Interface chemistry of a minibinder against a Rhizobium H-NS family protein

The target is an H-NS histone family protein from Rhizobium, possibly a single domain of it. The site is a largely helical surface on which hydrophobic side chains are bordered by charged residues and loops.

Target sequence: MAVLEDKKKVEVTDIEKLRPELMNLSVNEIDRKIAELLMAKEKIAAVEAEKQREKDLLLAQSAFDKMMDAIQELNGLSRLPDRIRNVLVDEHGSFQPGRYLKKPRS

Starting 94-residue minibinder: GDDDDDDDDDDRKLRRFIEIFERAFKILIEILLDFVENADDDDDDDIEIVKRIIERLIDLAREMRKKFAHLPGFDPDLIDRYIRKLKQARALLD

Computed backbone of the complex, before any changes:
Amino acid sequence: MAVLEDKKKVEVTDIEKLRPELMNLSVNEIDRKIAELLMAKEKIAAVEAEKQREKDLLLAQSAFDKMMDAIQELNGLSRLPDRIRNVLVDEHGSFQPGRYLKKPRS
Amino acid sequence: GDDDDDDDDDDRKLRRFIEIFERAFKILIEILLDFVENADDDDDDDIEIVKRIIERLIDLAREMRKKFAHLPGFDPDLIDRYIRKLKQARALLD
């Protein structure tokens, strides 16, 4: 497999771009820094996952509201066939979407 | 379960929403297709409302397809089928 480290002339100098303070550390000090960076990576990934989950829940709540709006508009049609209304309403004629469309908890 | 409203597992909430969303969308599409196939010229006000509902559901399905593609259990092929059916219903109202 060909490794393309090219971008102009940078690939030859990649080692030269290391921060000088790192080259003065012992192997044990480097290992400790790697472990710290791995711990930081795991914490940052967890924070990002939590932020994504929060976004997903907000989207789900918004999508649920939009679906409920559409169902309410359909139930308001002046010529809604009875077979359709029987799907949307209970035996008392009341609209009961929660039977199938439980809103996610906030 | 009896106490699923006490569950603080947000991943479980999202999986339940996806199931409800797909089920509700299937029902809505079946209703919209039935209405559209049986609509006549006397239904002009209802037809305009249904056109708006169809456009909003297409937009909603596209947003959900884009934003939930990363979630386990989300089926983008099913959503694409729903979008195609909504476009069929829209075409029948033209």

All structures and binding outcomes described here are computed predictions, not experimental findings. Binder helix 1 runs across target Leu57, Met67, Ile71 and Ile84, while binder helix 2 covers target Leu59, Ala63, Glu73 and Leu77. Each trial mutates the working design, the best so far, and is compared with it. Mutated positions always belong to the binder, and the residues they contact belong to the target.

Trial 1 combines p.Asp5Gly, in a loop without steady target contact, with p.Asp10Leu and p.Leu14Ile in helix 1. Asp10 touches Leu57 and forms a salt bridge with Arg53, while Leu14 rests on Asp56 and Leu57. The variant scores below the working design and is dropped. Both new helix residues keep their packing partners, but leucine cannot pair with arginine's charge, which may explain the decline.

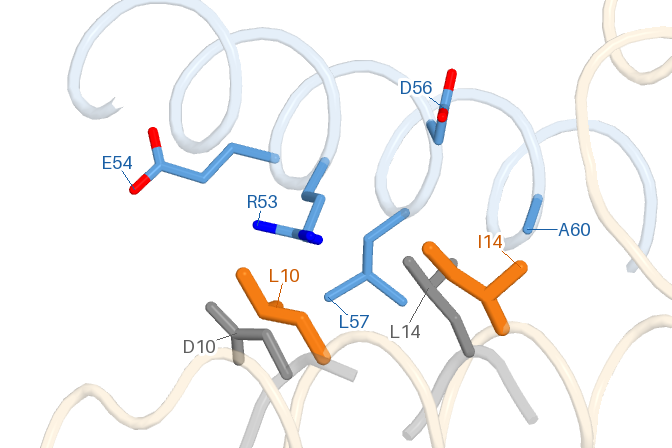
Mutations p.Leu14Ile and p.Asp10Leu near target Arg53, Asp56 and Leu57, with old side chains gray, new ones orange and target residues blue. Each close-up shows one of several predicted models, with close polar atoms joined by dashes; the text follows the consensus of the predictions, so the two can differ.

Trial 2 makes p.Asp11Val and p.Phe17Ile in helix 1, and p.Leu57Met and p.Met64Glu in helix 2. Binder Asp11 and Leu57 only graze the target, whereas Phe17 contacts Ala60, Ala63, Phe64 and Pro104, and Met64 contacts Leu59 and Ala63. The result scores far below the working design. No reliable complex is predicted; lost aromatic packing and a charge facing nonpolar residues are plausible causes.

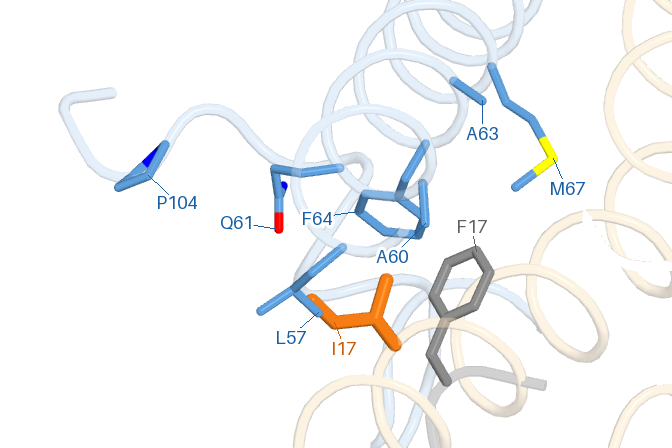
Mutation p.Phe17Ile beside target Ala60, Phe64 and Pro104.

Trial 3 introduces p.Asp4Thr in a non-contacting loop, p.Asp34Asn in helix 1 and p.Asp46Ala in helix 2. Asp34 forms a salt bridge with Arg83, while Asp46 touches Leu77 and hydrogen-bonds to Ser78 and the Arg79 backbone. This variant scores above the working design and replaces it. Asn34 lies against Pro81, Ala46 merely brushes the target, and binder Ile20 and Arg23 gain contacts with Phe64 and Leu101, respectively. Shedding acidic groups may let helix 1 settle better, although no mutation can be credited alone.

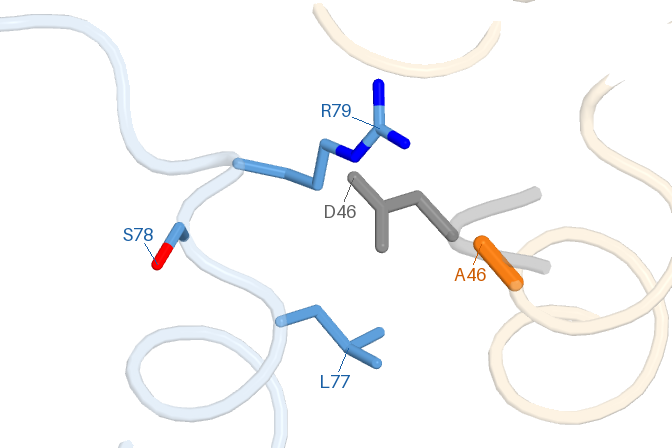
Mutation p.Asp46Ala beside target Leu77, Ser78 and Arg79.

Trial 4 alters helix 1 through p.Lys13Gln, p.Phe17Val, p.Phe21Asn and p.Ile27Leu. At this stage Lys13 grazes Leu57, Phe17 touches Ala60, Phe21 touches Met67, and Ile27 meets Ile84 and Tyr100. The combination scores above the working design, and all four mutations are carried forward. Gln13 rests on Leu57, Val17 keeps Ala60, and Leu27 reaches Ile84, Leu88 and Leu101. Asn21 retains Met67 and hydrogen-bonds to the Ala60 backbone. That bond and the leucine's fit may together outweigh the loss of aromatic bulk.

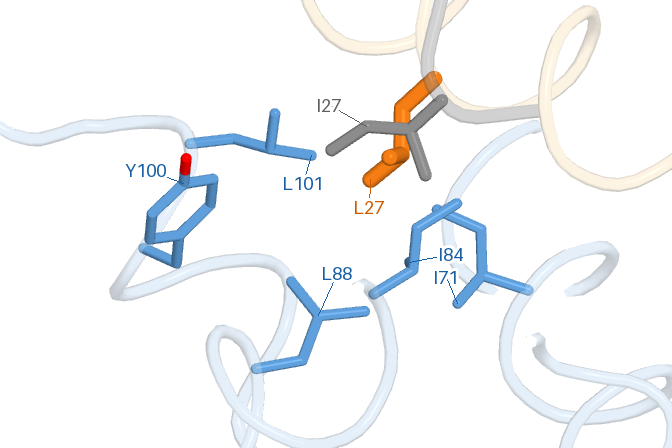
Mutation p.Ile27Leu among target Ile84, Leu88 and Leu101.

Trial 5 applies p.Val17Leu, p.Phe25Val, p.Glu30Met and p.Asn34Leu to helix 1, where the old residues touch Ala60, Met67, Ile84 and Pro81, respectively. It scores far below the working design. Leu17 adds Gln61 and Val25 keeps Met67, but Met30 has no steady partner and Leu34 moves to Ile84. Binder Arg16 and Arg23 lose backbone hydrogen bonds to Lys102 and Lys103, suggesting a less favorable seating of the helix.

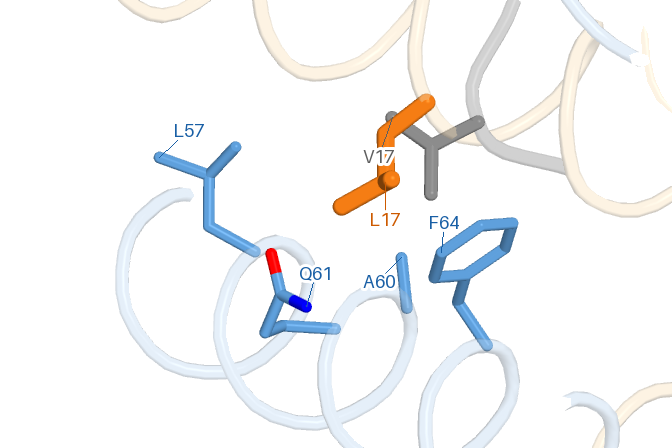
Mutation p.Val17Leu near target Ala60 and Gln61.

Trial 6 joins p.Arg16Lys, p.Leu28Val and p.Ile31Arg in helix 1 with p.Phe68Tyr in helix 2. Arg16 bonds to the Lys102 backbone, and Leu28 contacts Met67, Ala70 and Ile71. Ile31 sits among Leu74, Leu80, Pro81 and Ile84, while Phe68 covers Leu59 and Ala60. Scoring far below the working design, the variant cannot be placed with confidence. Arginine in a hydrophobic pocket is a likely contributor, since burying charge is costly.

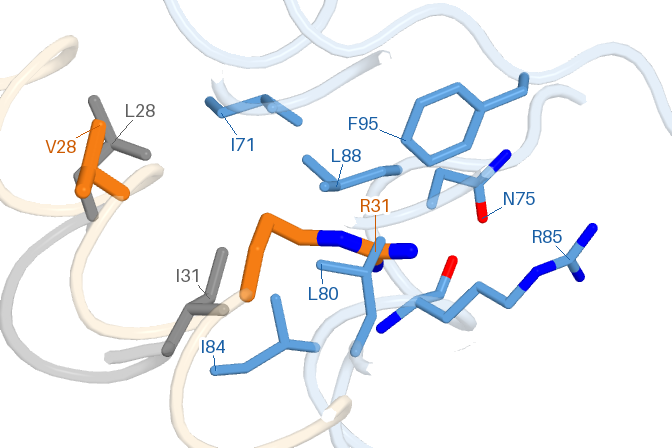
Mutations p.Ile31Arg and p.Leu28Val, overlaid on the working design near target Ile71, Leu80 and Ile84.

Trial 7 makes p.Leu27Ser, at the contact with Ile84, Leu88 and Leu101, plus p.Ala46Trp, p.Arg56Tyr and p.Leu60Asp in helix 2. Ala46 skims Leu77 and Arg79, Arg56 pairs with Glu73, and Leu60 touches Ala63 and Lys66. This set scores far below the working design and yields no dependable arrangement. Making both leucines polar probably sacrifices hydrophobic packing, and tyrosine cannot preserve the salt bridge.

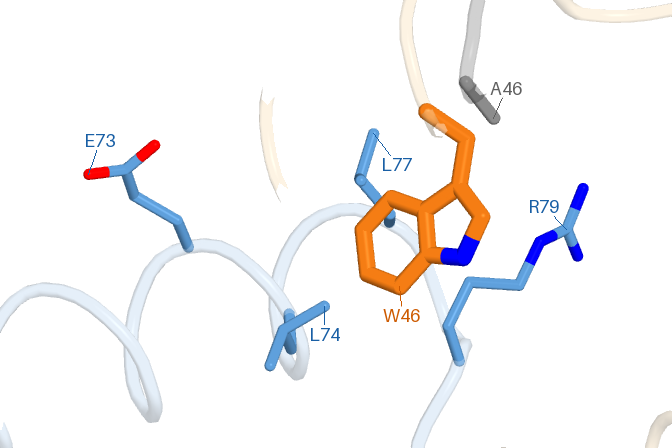
Mutation p.Ala46Trp, overlaid on the working design near target Leu77 and Arg79.

Trial 8 comprises p.Asn21Trp, p.Met64Lys and p.Phe68Ile. Asn21 bonds to the Ala60 backbone, Met64 touches Ala63, and Phe68 covers Leu59 and Ala60. The design scores far below the working one, with its position unresolved. Tryptophan may crowd the target helix, while lysine brings charge to a nonpolar patch.

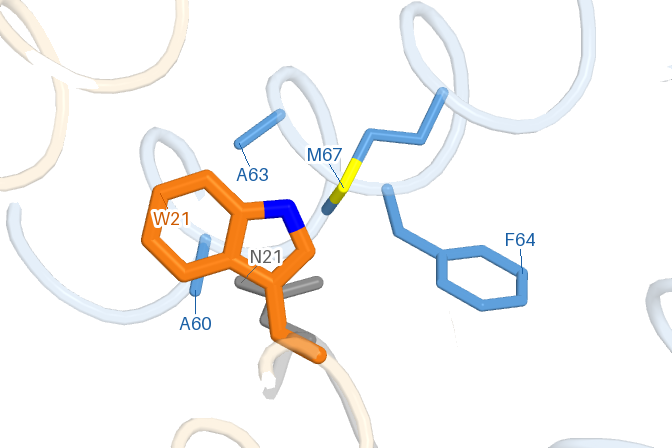
Mutation p.Asn21Trp, overlaid on the working design near target Ala60, Phe64 and Met67.

In trial 9, p.Asn21Gln lengthens the amide bonded to Ala60, p.Ile31Val shortens the side chain between Leu74 and Ile84, and p.Asn34Pro replaces a contact with Pro81. Together they score far below the working design. No trustworthy complex emerges, perhaps because proline disturbs helix 1 and valine underfills the pocket.

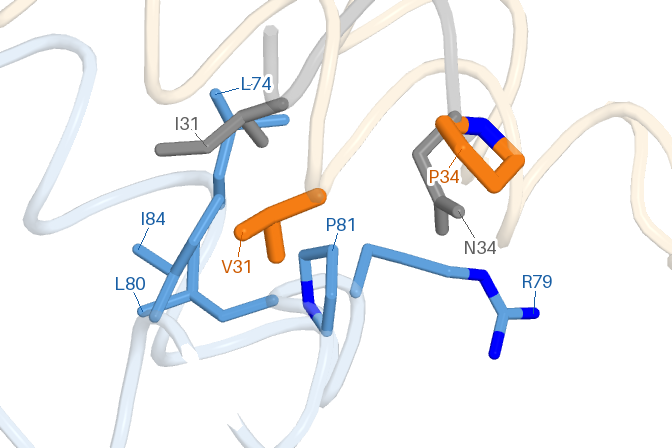
Mutations p.Ile31Val and p.Asn34Pro, overlaid on the working design near target Leu74, Pro81 and Ile84.

Trial 10 brings p.Leu14His, p.Arg16Val and p.Phe35Gln to helix 1. Leu14 lies on Asp56 and Leu57, Arg16 bonds to Lys102, and Phe35 leans on Arg79. The variant scores far below the working design and lacks a clear binding mode. Valine has no side-chain hydrogen-bond donor, and the polar replacements may pack less well.

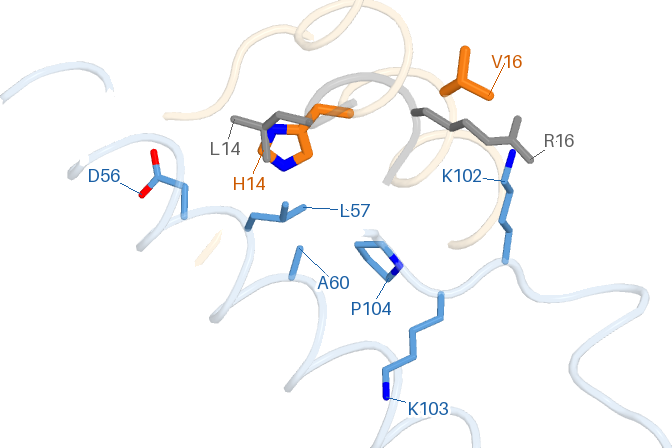
Mutations p.Leu14His and p.Arg16Val near target Asp56, Leu57 and Lys102.

Trial 11 tests p.Arg16Asn, p.Glu30Asp and p.Arg56Gln, whose original residues engage the Lys102 backbone, Ile84 and Glu73, respectively. It scores below the working design. Asp30 gains a salt bridge with Arg83, but Asn16 and Gln56 make no steady contact. The new pairing apparently does not make up for the arginines' reach and charge.

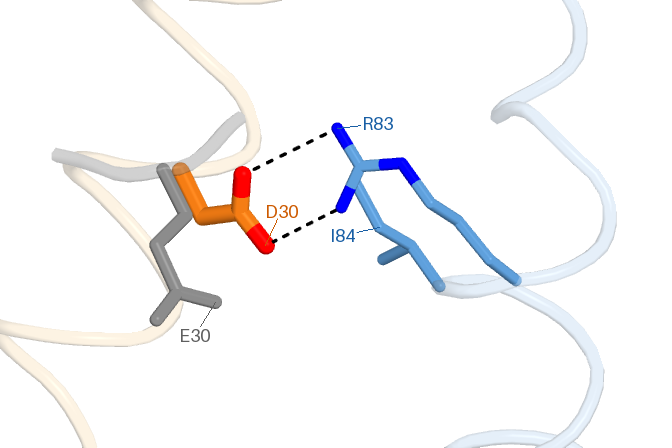
Mutation p.Glu30Asp beside target Arg83 and Ile84.

Trial 12 spans helix 1 (p.Ala24Lys), helix 2 (p.Leu60Thr, p.Glu63Arg) and the following loop (p.His70Trp). Ala24 meets Phe64 and Met67, Leu60 meets Ala63 and Lys66, Glu63 brushes Lys66, and His70 hydrogen-bonds to Asp56. The outcome is a score far below the working design, without a credible complex. Lysine probably suits the hydrophobic patch poorly, and the new arginine may repel target Lys66.

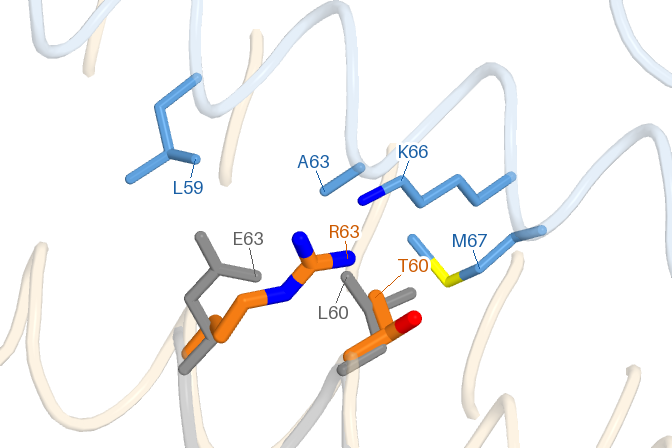
Mutations p.Leu60Thr and p.Glu63Arg, overlaid on the working design near target Ala63 and Lys66.

Trial 13 places p.Arg23Pro, p.Phe25Arg and p.Leu32Gly in helix 1. Arg23 bonds to the backbone of Leu101 and Lys103, Phe25 touches Met67, and Leu32 touches Leu74. This variant scores far below the working design, and its placement is uncertain. Proline and glycine tend to destabilize helices, which may compound the removal of these contacting side chains.

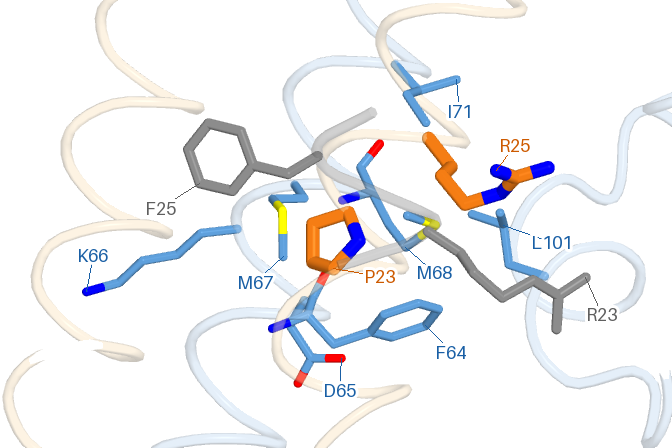
Mutations p.Arg23Pro and p.Phe25Arg, overlaid on the working design near target Met67 and Leu101.

Trial 14 makes p.Gln13Trp at the Leu57 contact, p.Asn34Val at the Pro81 contact, and p.Leu60Tyr opposite Ala63 and Lys66. The three score far below the working design. The large rings might crowd the interface, but there are no reliable contacts to establish a cause.

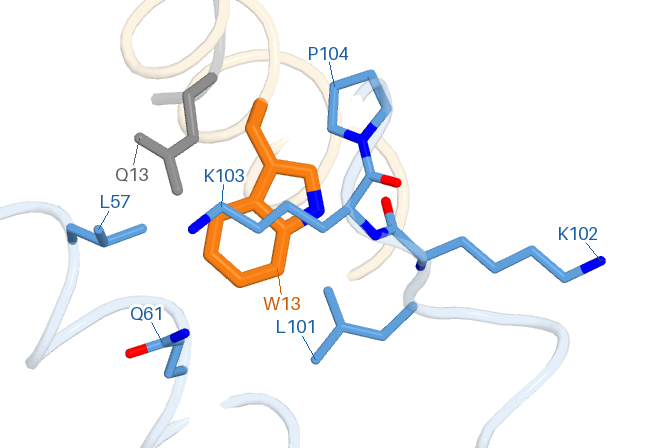
Mutation p.Gln13Trp near target Leu57, Gln61 and Pro104.

Trial 15 combines p.Asn21Thr with p.Ile53His and p.Phe68Leu, both in helix 2. Asn21 engages Ala60 and Met67, Ile53 touches Glu73 and Leu74, and Phe68 covers Leu59 and Ala60. The result scores far below the working design. Thr21 keeps the backbone bond but trades Met67 for Phe64, His53 adds Ala70 and a hydrogen bond to Glu73, and Leu68 trades Ala60 for Asp56. Binder Arg16 loses its bond to Lys102, though these shifts do not readily explain so large a drop.

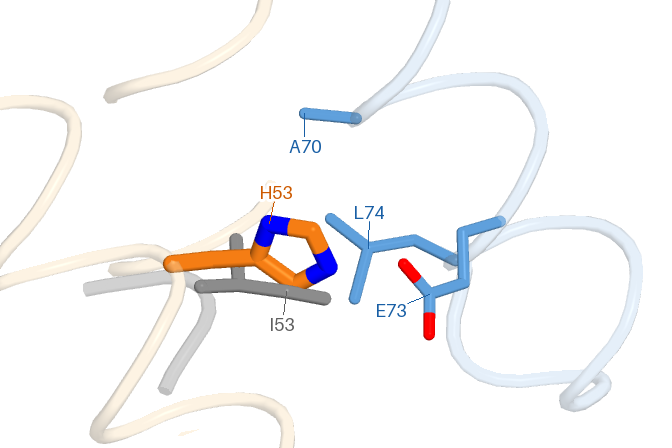
Mutation p.Ile53His beside target Ala70, Glu73 and Leu74.

Trial 16 introduces p.Ile20Phe, p.Ala24Ile and p.Ile53Leu. Ile20 contacts Phe64 and Lys102, Ala24 contacts Phe64 and Met67, and Ile53 contacts Glu73 and Leu74. This design scores far below the working one. Phe20 shifts to Tyr100 and Leu101, Ile24 adds Met68 and Tyr100, and Leu53 adds Ala70, yet binder Arg16 and Arg23 lose their bonds to the target backbone. The extra bulk may hold that segment away from helix 1.

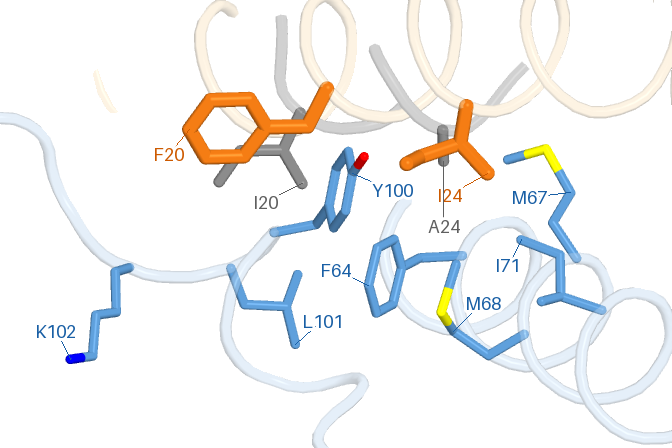
Mutations p.Ala24Ile and p.Ile20Phe among target Phe64, Met67, Tyr100 and Leu101.

The best design is that of trial 4, which scores far above the start and has a confidently predicted interface. It carries p.Asp4Thr, p.Lys13Gln, p.Phe17Val, p.Phe21Asn, p.Ile27Leu, p.Asp34Asn and p.Asp46Ala.

Final sequence: GDDTDDDDDDDRQLRRVIEINERAFKLLIEILLNFVENADDDDDDAIEIVKRIIERLIDLAREMRKKFAHLPGFDPDLIDRYIRKLKQARALLD

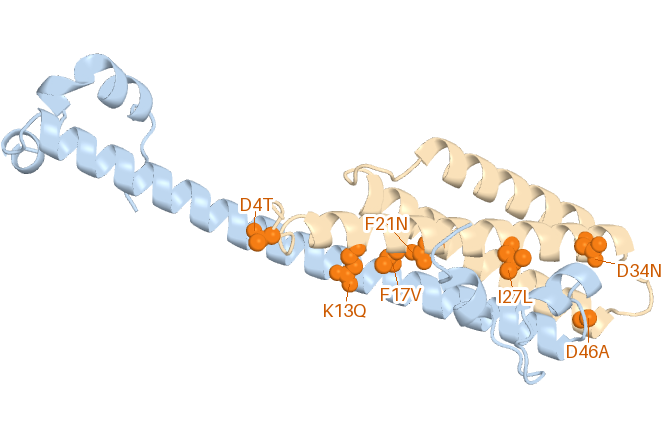
The final complex, with the target pale blue, the binder pale orange and side chains that differ from the start as orange spheres.

The predictions favor a hydrophobic center, with binder Leu27, Leu28, Ile31 and Leu32 against target Ile71, Leu74, Ile84 and Leu88, supported by Ile53, Leu60, Met64 and Phe68 on helix 2. Opposite target Ala60, Phe64 and Met67, they favor compact Val17 and Ala24 with a hydrogen-bonding Asn21. At the edges, they favor neutral binder residues at 34 and 46, long donors at Arg16 and Arg23 for the target backbone, and salt bridges from Asp10 and Arg56 to target Arg53 and Glu73. Because mutations are tested in groups, each preference remains an inference. The changes to avoid, on these predictions, are charge on the hydrophobic face, proline or glycine within helix 1, and added bulk around binder positions 20 and 24, even when it creates new contacts.